# Designing a minibinder for a Rieske (2Fe-2S) protein

The target is a Rieske (2Fe-2S) protein from Alphaproteobacteria.

Target sequence: MTNWVKAALTKDVSDDSIQQLNINGCKVALYRCGEEYFATSDVCTHAYALLSDGWLDGYEIECPLHGARFDVRTGAALTSPAETALATYPVRVAGDAVEIDVTSAPSNPDAST

Starting binder: SREEYRRYRIEQFIELAKDMYRRFLRFLERKYGGDKEKQRRLLRKFFRVVKRLFRQLLRELYQ

A model of the two together, with the target as the first chain:
Amino acid sequence: MTNWVKAALTKDVSDDSIQQLNINGCKVALYRCGEEYFATSDVCTHAYALLSDGWLDGYEIECPLHGARFDVRTGAALTSPAETALATYPVRVAGDAVEIDVTSAPSNPDAST
Amino acid sequence: SREEYRRYRIEQFIELAKDMYRRFLRFLERKYGGDKEKQRRLLRKFFRVVKRLFRQLLRELYQ
């Protein structure tokens, strides 16, 4: 069972952009890489920083504080100081909407770590 | 002392912000070297982020 929610309109998400979203109380970053869309937790796993404040280059998001980089497709931590992967969420385009499947989103605020 | 700790934290933030700025400028040159309007917009966003982070630090240290 999936729970797709409208996160944005495609016209409002520029190429190479990062949108900060709040879905069910969870901070989520939505990335556009060409015609592909990805979503991860917006909170860097190394320190209290928002990835939506960082920089997207190809499929790599760089956290602004200490330069940790992650793959937005998988959440994988690519460089120190990050060691823990980001949570990811499925994304699809339905008509003119970008939708995120929040079934796997934490139902409680465990993302506070 | 508490005052010395605050000063240390602010100095640490300034050094962090300098590093953030250097990394950001390299990113802009690498990715958007031919697009000055995009660079300008992204620079404005970058400084808003730095300003917000600094205000958050000050709230933490003085509240």
């Amino acid at each position: 069972m999936t729970n797709w929610v409208k996160a944005a309109l495609t016209k409002d998400v520029s190429d190479d952009s990062i949108q900060q979203l709040n879905i069910n109380g969870c901070k989520v970053a939505l990335y556009r890489c060409g015609e592909e869309y990805f979503a991860t937790s917006d909170v860097c796993t190394h320190a209290y920083a928002l990835l939506s404040d960082g920089w997207l280059d190809g499929y790599e998001i760089e956290c602004p504080l200490h330069g940790a980089r992650f793959d937005v497709r998988t959440g994988a931590a690519l460089t120190s100081p990050a060691e823990t992967a980001l949570a990811t969420y499925p994304v699809r385009v339905a008509g003119d909407a970008v939708e995120i499947d929040v079934t796997s989103a934490p139902s409680n605020p465990d993302a506070s770590t | 002392s508490r005052e010395e700790y605050r000063r240390y934290r602010i100095e640490q933030f300034i050094e962090l912000a300098k590093d953030m700025y250097r990394r950001f400028l390299r990113f802009l040159e690498r990715k958007y070297g031919g697009d000055k309007e995009k660079q300008r917009r992204l620079l404005r966003k970058f400084f808003r982020v730095v300003k917000r982070l600094f205000r958050q630090l000050l709230r933490e240290l003085y509240q």

All structures and binding effects here are computed rather than measured, and could be mistaken.

## Design 1

Q: In the starting binder, the first incumbent, R23 on helix 1 salt-bridges target E62, hydrogen-bonds to the P64 and L65 backbone, and lies against H66 and G67. Does R23I tighten or loosen predicted binding?

A: Tightens it, by the look of it, and this becomes the incumbent. I23 rests against target E62, H66 and G67, while binder R26 pairs with E62. Binder K45 reaches target S52 and D53, though K31 loses its bridge to D57. A compact hydrophobe may suit this spot when a neighbor supplies the charge.

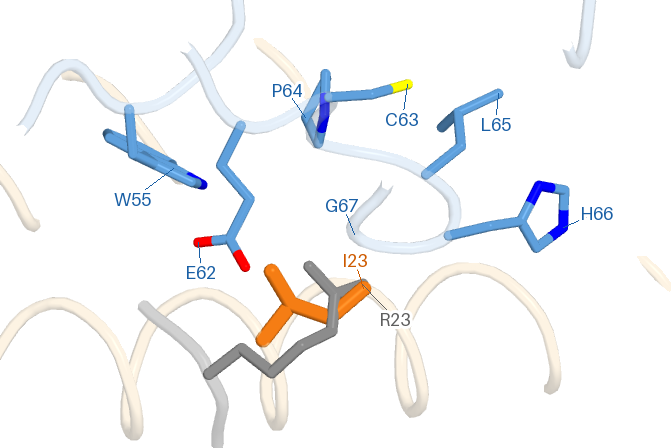
R23I near target E62, H66 and G67, with the old side chain gray, the new one orange and target residues blue. Each close-up shows one of several predicted models, with close polar atoms joined by dashes; the text goes by what most predictions agree on, which may be fewer bonds.

## Design 2

Q: Binder R30 bridges target D57 and E62. On helix 2, R52 bridges target D53, and Q56 has no lasting partner. Up, down or flat: predicted binding after R30K+R52K+Q56R?

A: Sharply down, with no reliable binding mode. Lysine may not span two carboxylates as R30 does, but no mutation is isolated here.

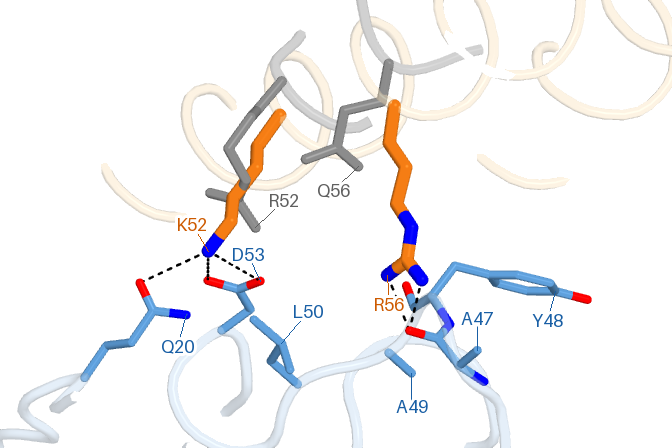
R52K and Q56R near target Y48, A49 and D53.

## Design 3

Q: Binder R52 pairs with target D53. Is R52K alone predicted to bind more weakly than the incumbent, or more strongly?

A: Probably neither; they are roughly equal, and the incumbent stays. Lysine keeps the salt bridge, so either positive side chain seems adequate.

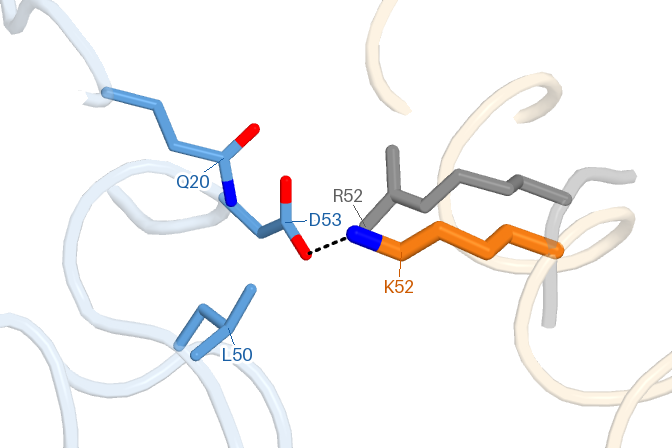
R52K beside target D53.

## Design 4

Q: On binder helix 2, R52 bridges target D53, L53 grazes L65, and Q56 is unengaged. Would R52K+L53F+Q56R lose grip on the target?

A: No, its predicted grip tightens, making it the incumbent. K52 holds target D53, F53 lies against A49 and L65, and R56 meets Y48. Since R52K alone is neutral, the gain probably comes from the longer reach of F53, R56 or both. It also makes R30K the leading suspect in design 2.

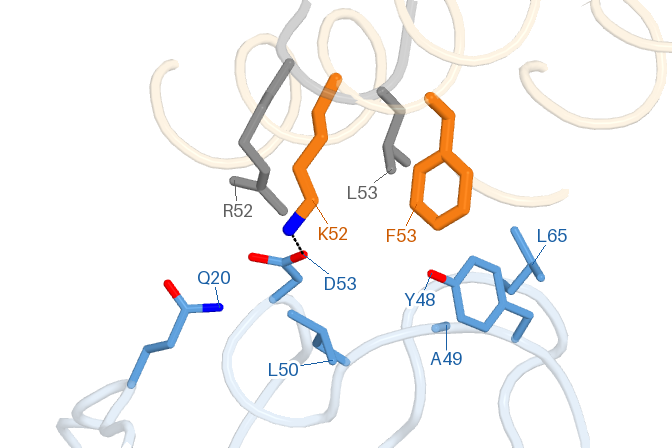
R52K and L53F near target A49, D53 and L65.

## Design 5

Q: Binder F24 rests on target W55, Y32 brushes D16, and K52 bridges D53. With F24L+Y32K+K52D, is modelled binding tightened or loosened?

A: Greatly loosened, it appears. L24 still meets target W55, but K32 and D52 have no stable partners. Binder R30 loses target D57 and nears the like-charged R69, K38 replaces K31 at D16, and F53 leaves A49. Repulsion between binder D52 and target D53 may contribute.

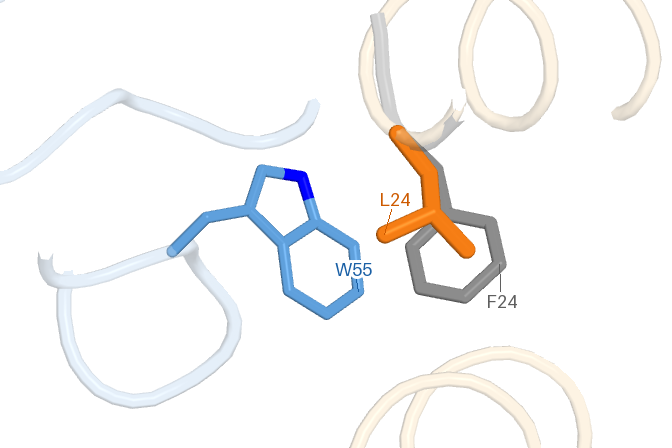
F24L beside target W55.

## Design 6

Q: Binder L16 touches target L65, K31 bridges D16 and D57, and F46 lies against W55. Is predicted binding up, down or flat after L16I+K31R+F46G?

A: Far down, and no dependable complex emerges. F46G removes a ring from target W55 and may destabilize helix 2, though the other mutations could share the blame.

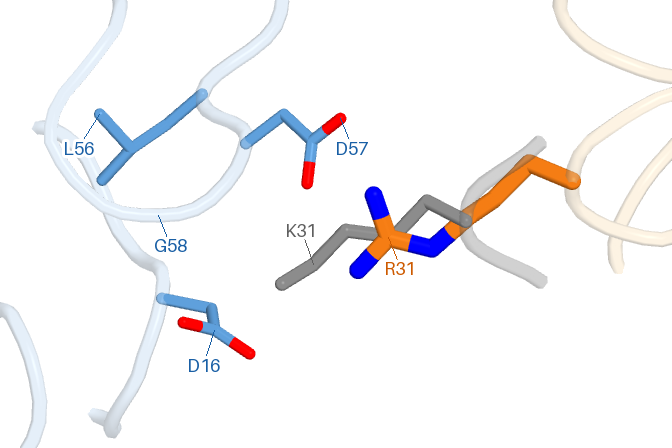
K31R near target D16, L56 and D57.

## Design 7

Q: Binder D19, on helix 1, has no persistent target contact. Would D19G be expected to bind more weakly or more strongly than the incumbent?

A: Much more weakly, most likely; its placement becomes uncertain. Contacts do not explain this. Glycine's flexibility may unsettle the helix that presents binder M20 and I23.

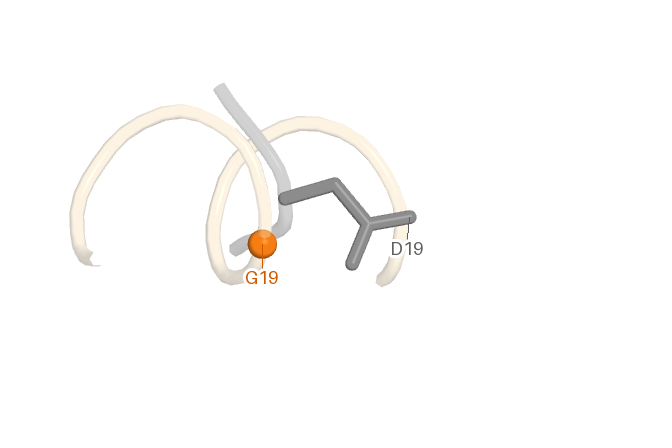
D19G laid onto the incumbent's pose, with no target residue close enough to draw.

## Design 8

Q: Binder I23 sits against target E62, H66 and G67, while K31 pairs with D16 and D57. Would I23Q+K31M lose grip?

A: Yes, its predicted grip loosens drastically, leaving no convincing arrangement. Glutamine makes a hydrophobic contact polar, and methionine removes a charge facing two aspartates. Either could be responsible.

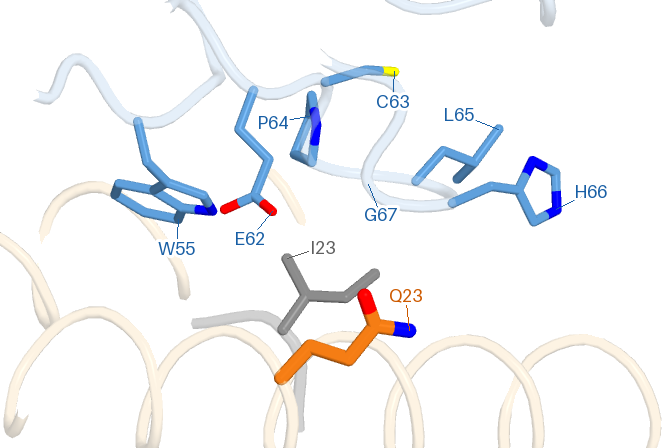
I23Q overlaid on the incumbent's pose near target E62, H66 and G67.

## Design 9

Q: Binder L16 contacts target L65, L42 skims W55, and K52 bridges D53. Does L16F+L42F+K52R tighten or loosen predicted binding?

A: Loosens it severely, by the look of it, with no trustworthy docking. Arginine at binder position 52 is tolerated earlier, so crowding by one or both new rings seems likelier.

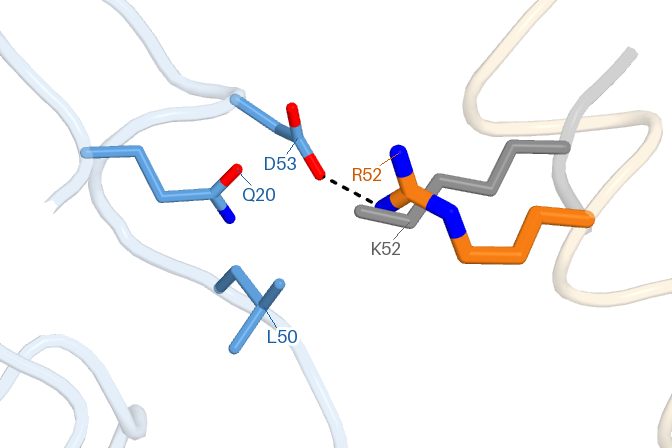
K52R beside target D53.

## Design 10

Q: Binder L16 leans on target L65, and R41 on helix 2 has no regular partner. Up, down or flat: computed binding after L16E+R41Q?

A: Up, and this becomes the incumbent. E16 trades the hydrophobic contact for a hydrogen bond to target H66, while Q41 remains unengaged. Carboxylate and histidine are a plausible match, but an indirect effect of R41Q cannot be excluded.

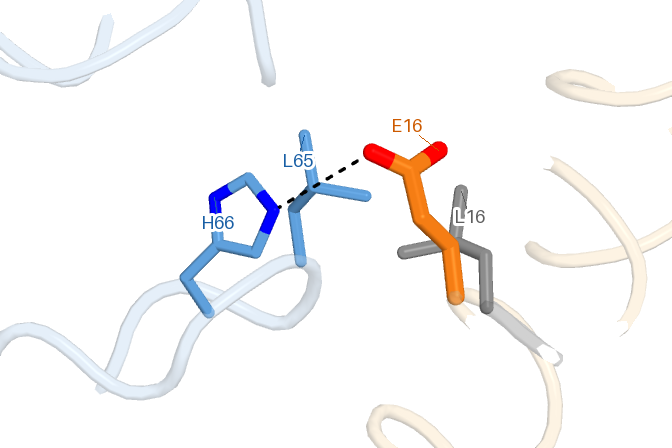
L16E near target L65 and H66.

## Design 11

Q: Binder L42 grazes target W55. K45 hydrogen-bonds to the target backbone at S52 and G54 and touches D53 and W55, while R56 contacts Y48 and bonds to its backbone. Is L42W+K45W+R56V predicted to be weaker or stronger than the incumbent?

A: Far weaker, most likely, with no settled position. Two tryptophans may crowd target W55, and valine cannot reproduce R56's side-chain hydrogen bond.

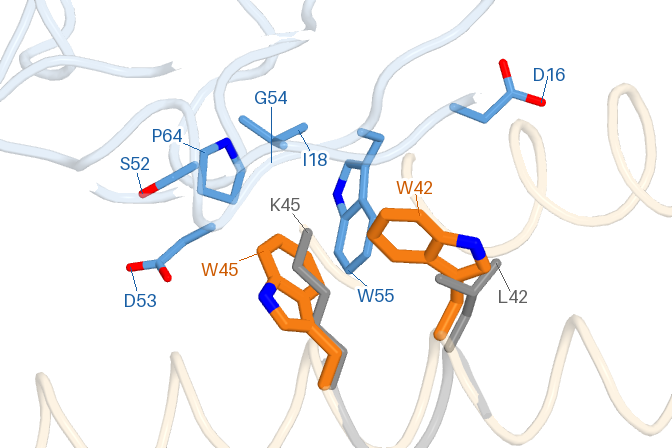
K45W and L42W overlaid on the incumbent's pose near target S52, G54 and W55.

## Design 12

Q: Binder R30 bridges target D57 and E62. K31 bridges target D16, bonds to the L56 backbone and touches D57, and R56 holds Y48. Would R30Y+K31L+R56Y lose grip?

A: Yes, its modelled grip loosens greatly, and no reliable fit is found. All three mutations remove positive charge, two of them facing an acidic patch, which probably costs attraction.

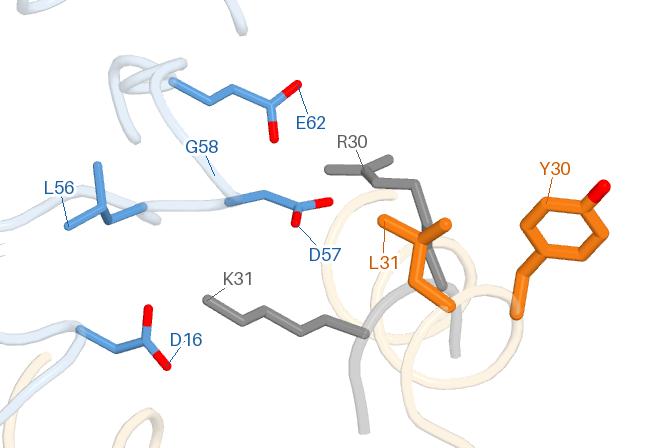
K31L and R30Y overlaid on the incumbent's pose near target D16, D57 and E62.

## Design 13

Q: Binder F27 lies against target W55 and D57, K52 bridges D53, and F53 covers A49 and L65. With F27L+K52Q+F53E, is predicted binding tightened or loosened?

A: Markedly loosened, it seems; the docking is uncertain. Two rings and a charge go at once, and glutamate would face a nonpolar surface. Their separate costs are unknown.

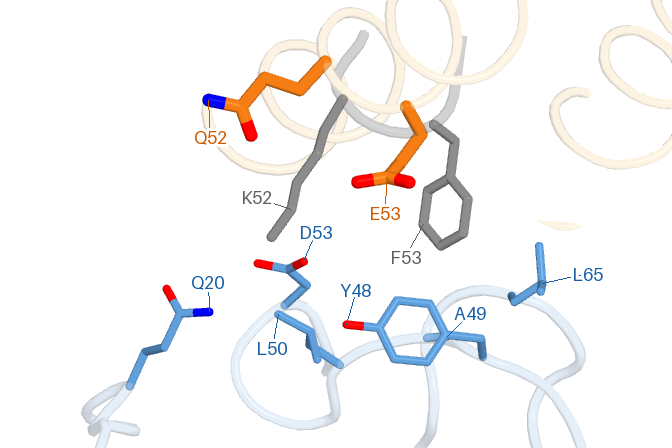
F53E and K52Q overlaid on the incumbent's pose near target A49, D53 and L65.

## Design 14

Q: Binder K31 engages target D16, L56 and D57, and R56 engages Y48. Is predicted binding up, down or flat after K31L+R56Q?

A: Steeply down, without a credible complex. Leucine offers neither charge nor side-chain hydrogen bonds, and glutamine may fall short of target Y48, as it does in the starting binder.

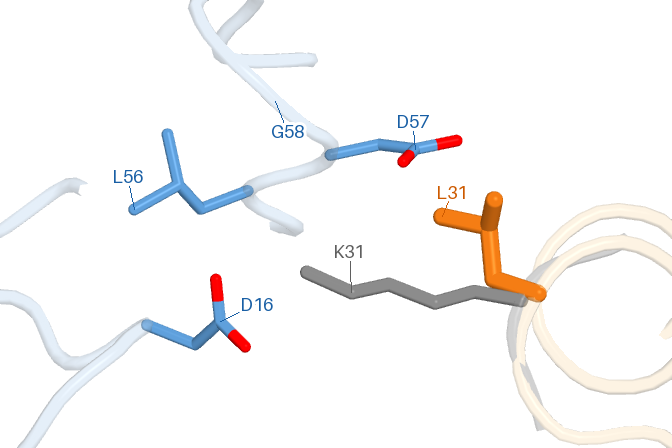
K31L overlaid on the incumbent's pose near target D16, L56 and D57.

## Design 15

Q: Binder K31 pairs with target D16, bonds to the L56 backbone and touches D57. Would K31Y alone be expected to bind more weakly or more strongly?

A: Much more weakly, most likely, with no clear binding mode. This isolates position 31: a bulky neutral ring apparently cannot replace a slender cation among aspartates. Charge may not be everything, since design 6, containing K31R, also fares poorly.

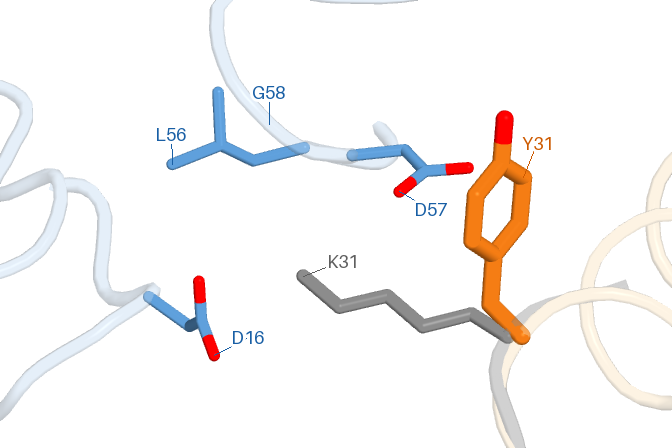
K31Y overlaid on the incumbent's pose near target D16, L56 and D57.

## Design 16

Q: Binder I23 nestles against target E62, H66 and G67. Would the reversion I23R lose grip?

A: Yes, its predicted grip loosens. R23 regains its bridge to target E62 and its bonds to the P64 and L65 backbone. Binder K31 also bridges target D57, and F53 touches P64. However, binder R30 loses E62, and K45 loses D53 and G54. Arginine may compete with R30 and shift the binder, so added polar contacts need not help.

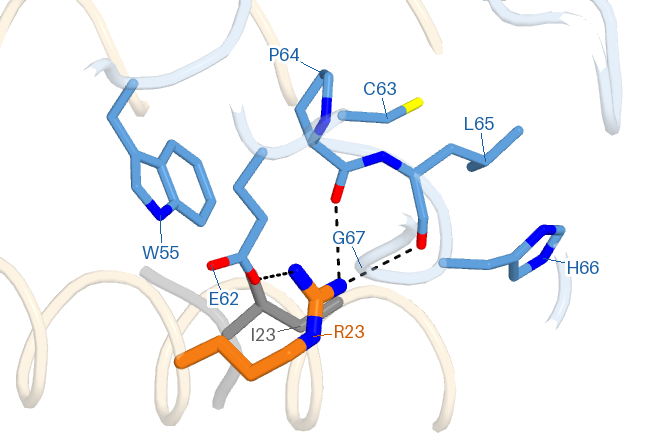
I23R near target E62, P64, L65 and H66.

## Design 17

Q: Binder K31 engages target D16, L56 and D57, K45 lies along S52 to W55, and F53 touches A49 and L65. Does K31H+K45N+F53M tighten or loosen modelled binding?

A: Loosens it greatly, by the look of it, leaving no dependable placement. Histidine and asparagine lack lysine's reach and reliable charge, and methionine lacks a ring. Any of these could matter.

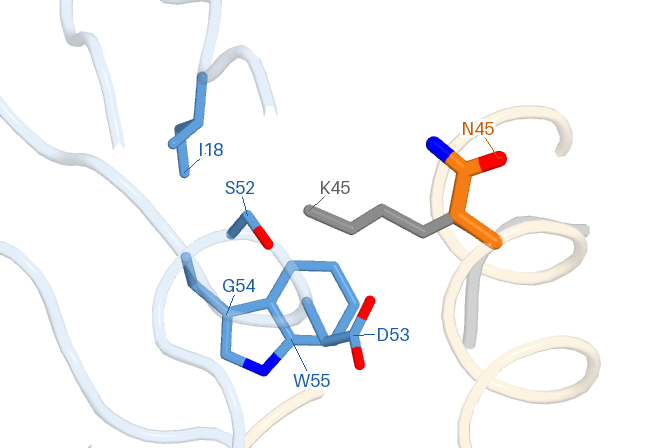
K45N overlaid on the incumbent's pose near target S52, D53 and G54.

## Design 18

Q: Binder F46 rests on target W55, V49 on D53 and P64, and K52 bridges D53. Up, down or flat: predicted binding after F46Y+V49T+K52R?

A: Far down, although all three positions keep their partners. Binder I23 loses target E62, H66 and G67, M20 moves onto the latter two, and F53 gains P64. The added hydroxyls may disturb nonpolar packing, but the contacts do not single out a cause.

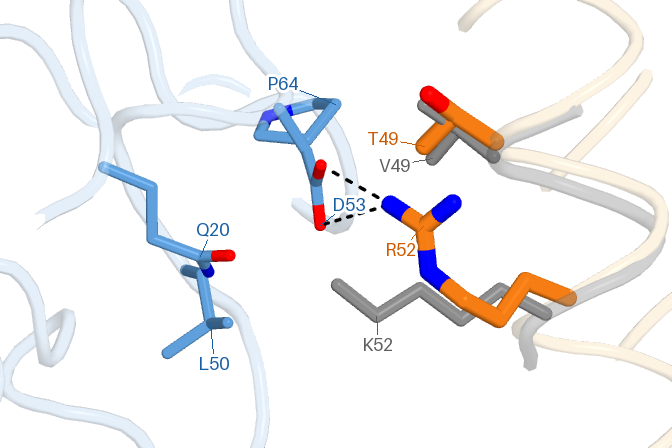
V49T and K52R near target D53 and P64.

## The best design

Design 10 is the best overall, carrying L16E+R23I+R41Q+R52K+L53F+Q56R. It has a confidently modelled interface and is predicted to bind far better than the starting binder.

Final binder: SREEYRRYRIEQFIEEAKDMYRIFLRFLERKYGGDKEKQRQLLRKFFRVVKKFFRRLLRELYQ

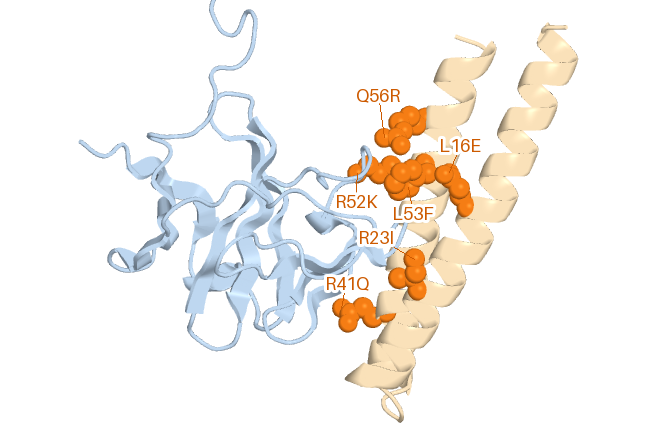
The final complex, with the target pale blue, the binder pale orange and side chains that differ from the start as orange spheres.

## What this target wants

The predictions favor a hydrophobic center: binder F24, F27 and F46 around target W55, M20 and V49 at P64, and F53 against A49 and L65. Beside target H66 and G67, compact I23 beats arginine, and E16 offers H66 a hydrogen bond.

Around that center they favor long, positive side chains: binder R30 for target D57 and E62, K31 for D16, lysine or arginine at 52 for D53, and K45 and R56 for backbone hydrogen bonds.

They disfavor replacing K31, stripping or reversing those charges, putting glycine in the helices, adding bulk at binder position 42, and making the hydrophobic contacts smaller or more polar. The evidence is clearest for R23I, D19G and K31Y, each tested alone; most of the rest is inferred from combined mutations.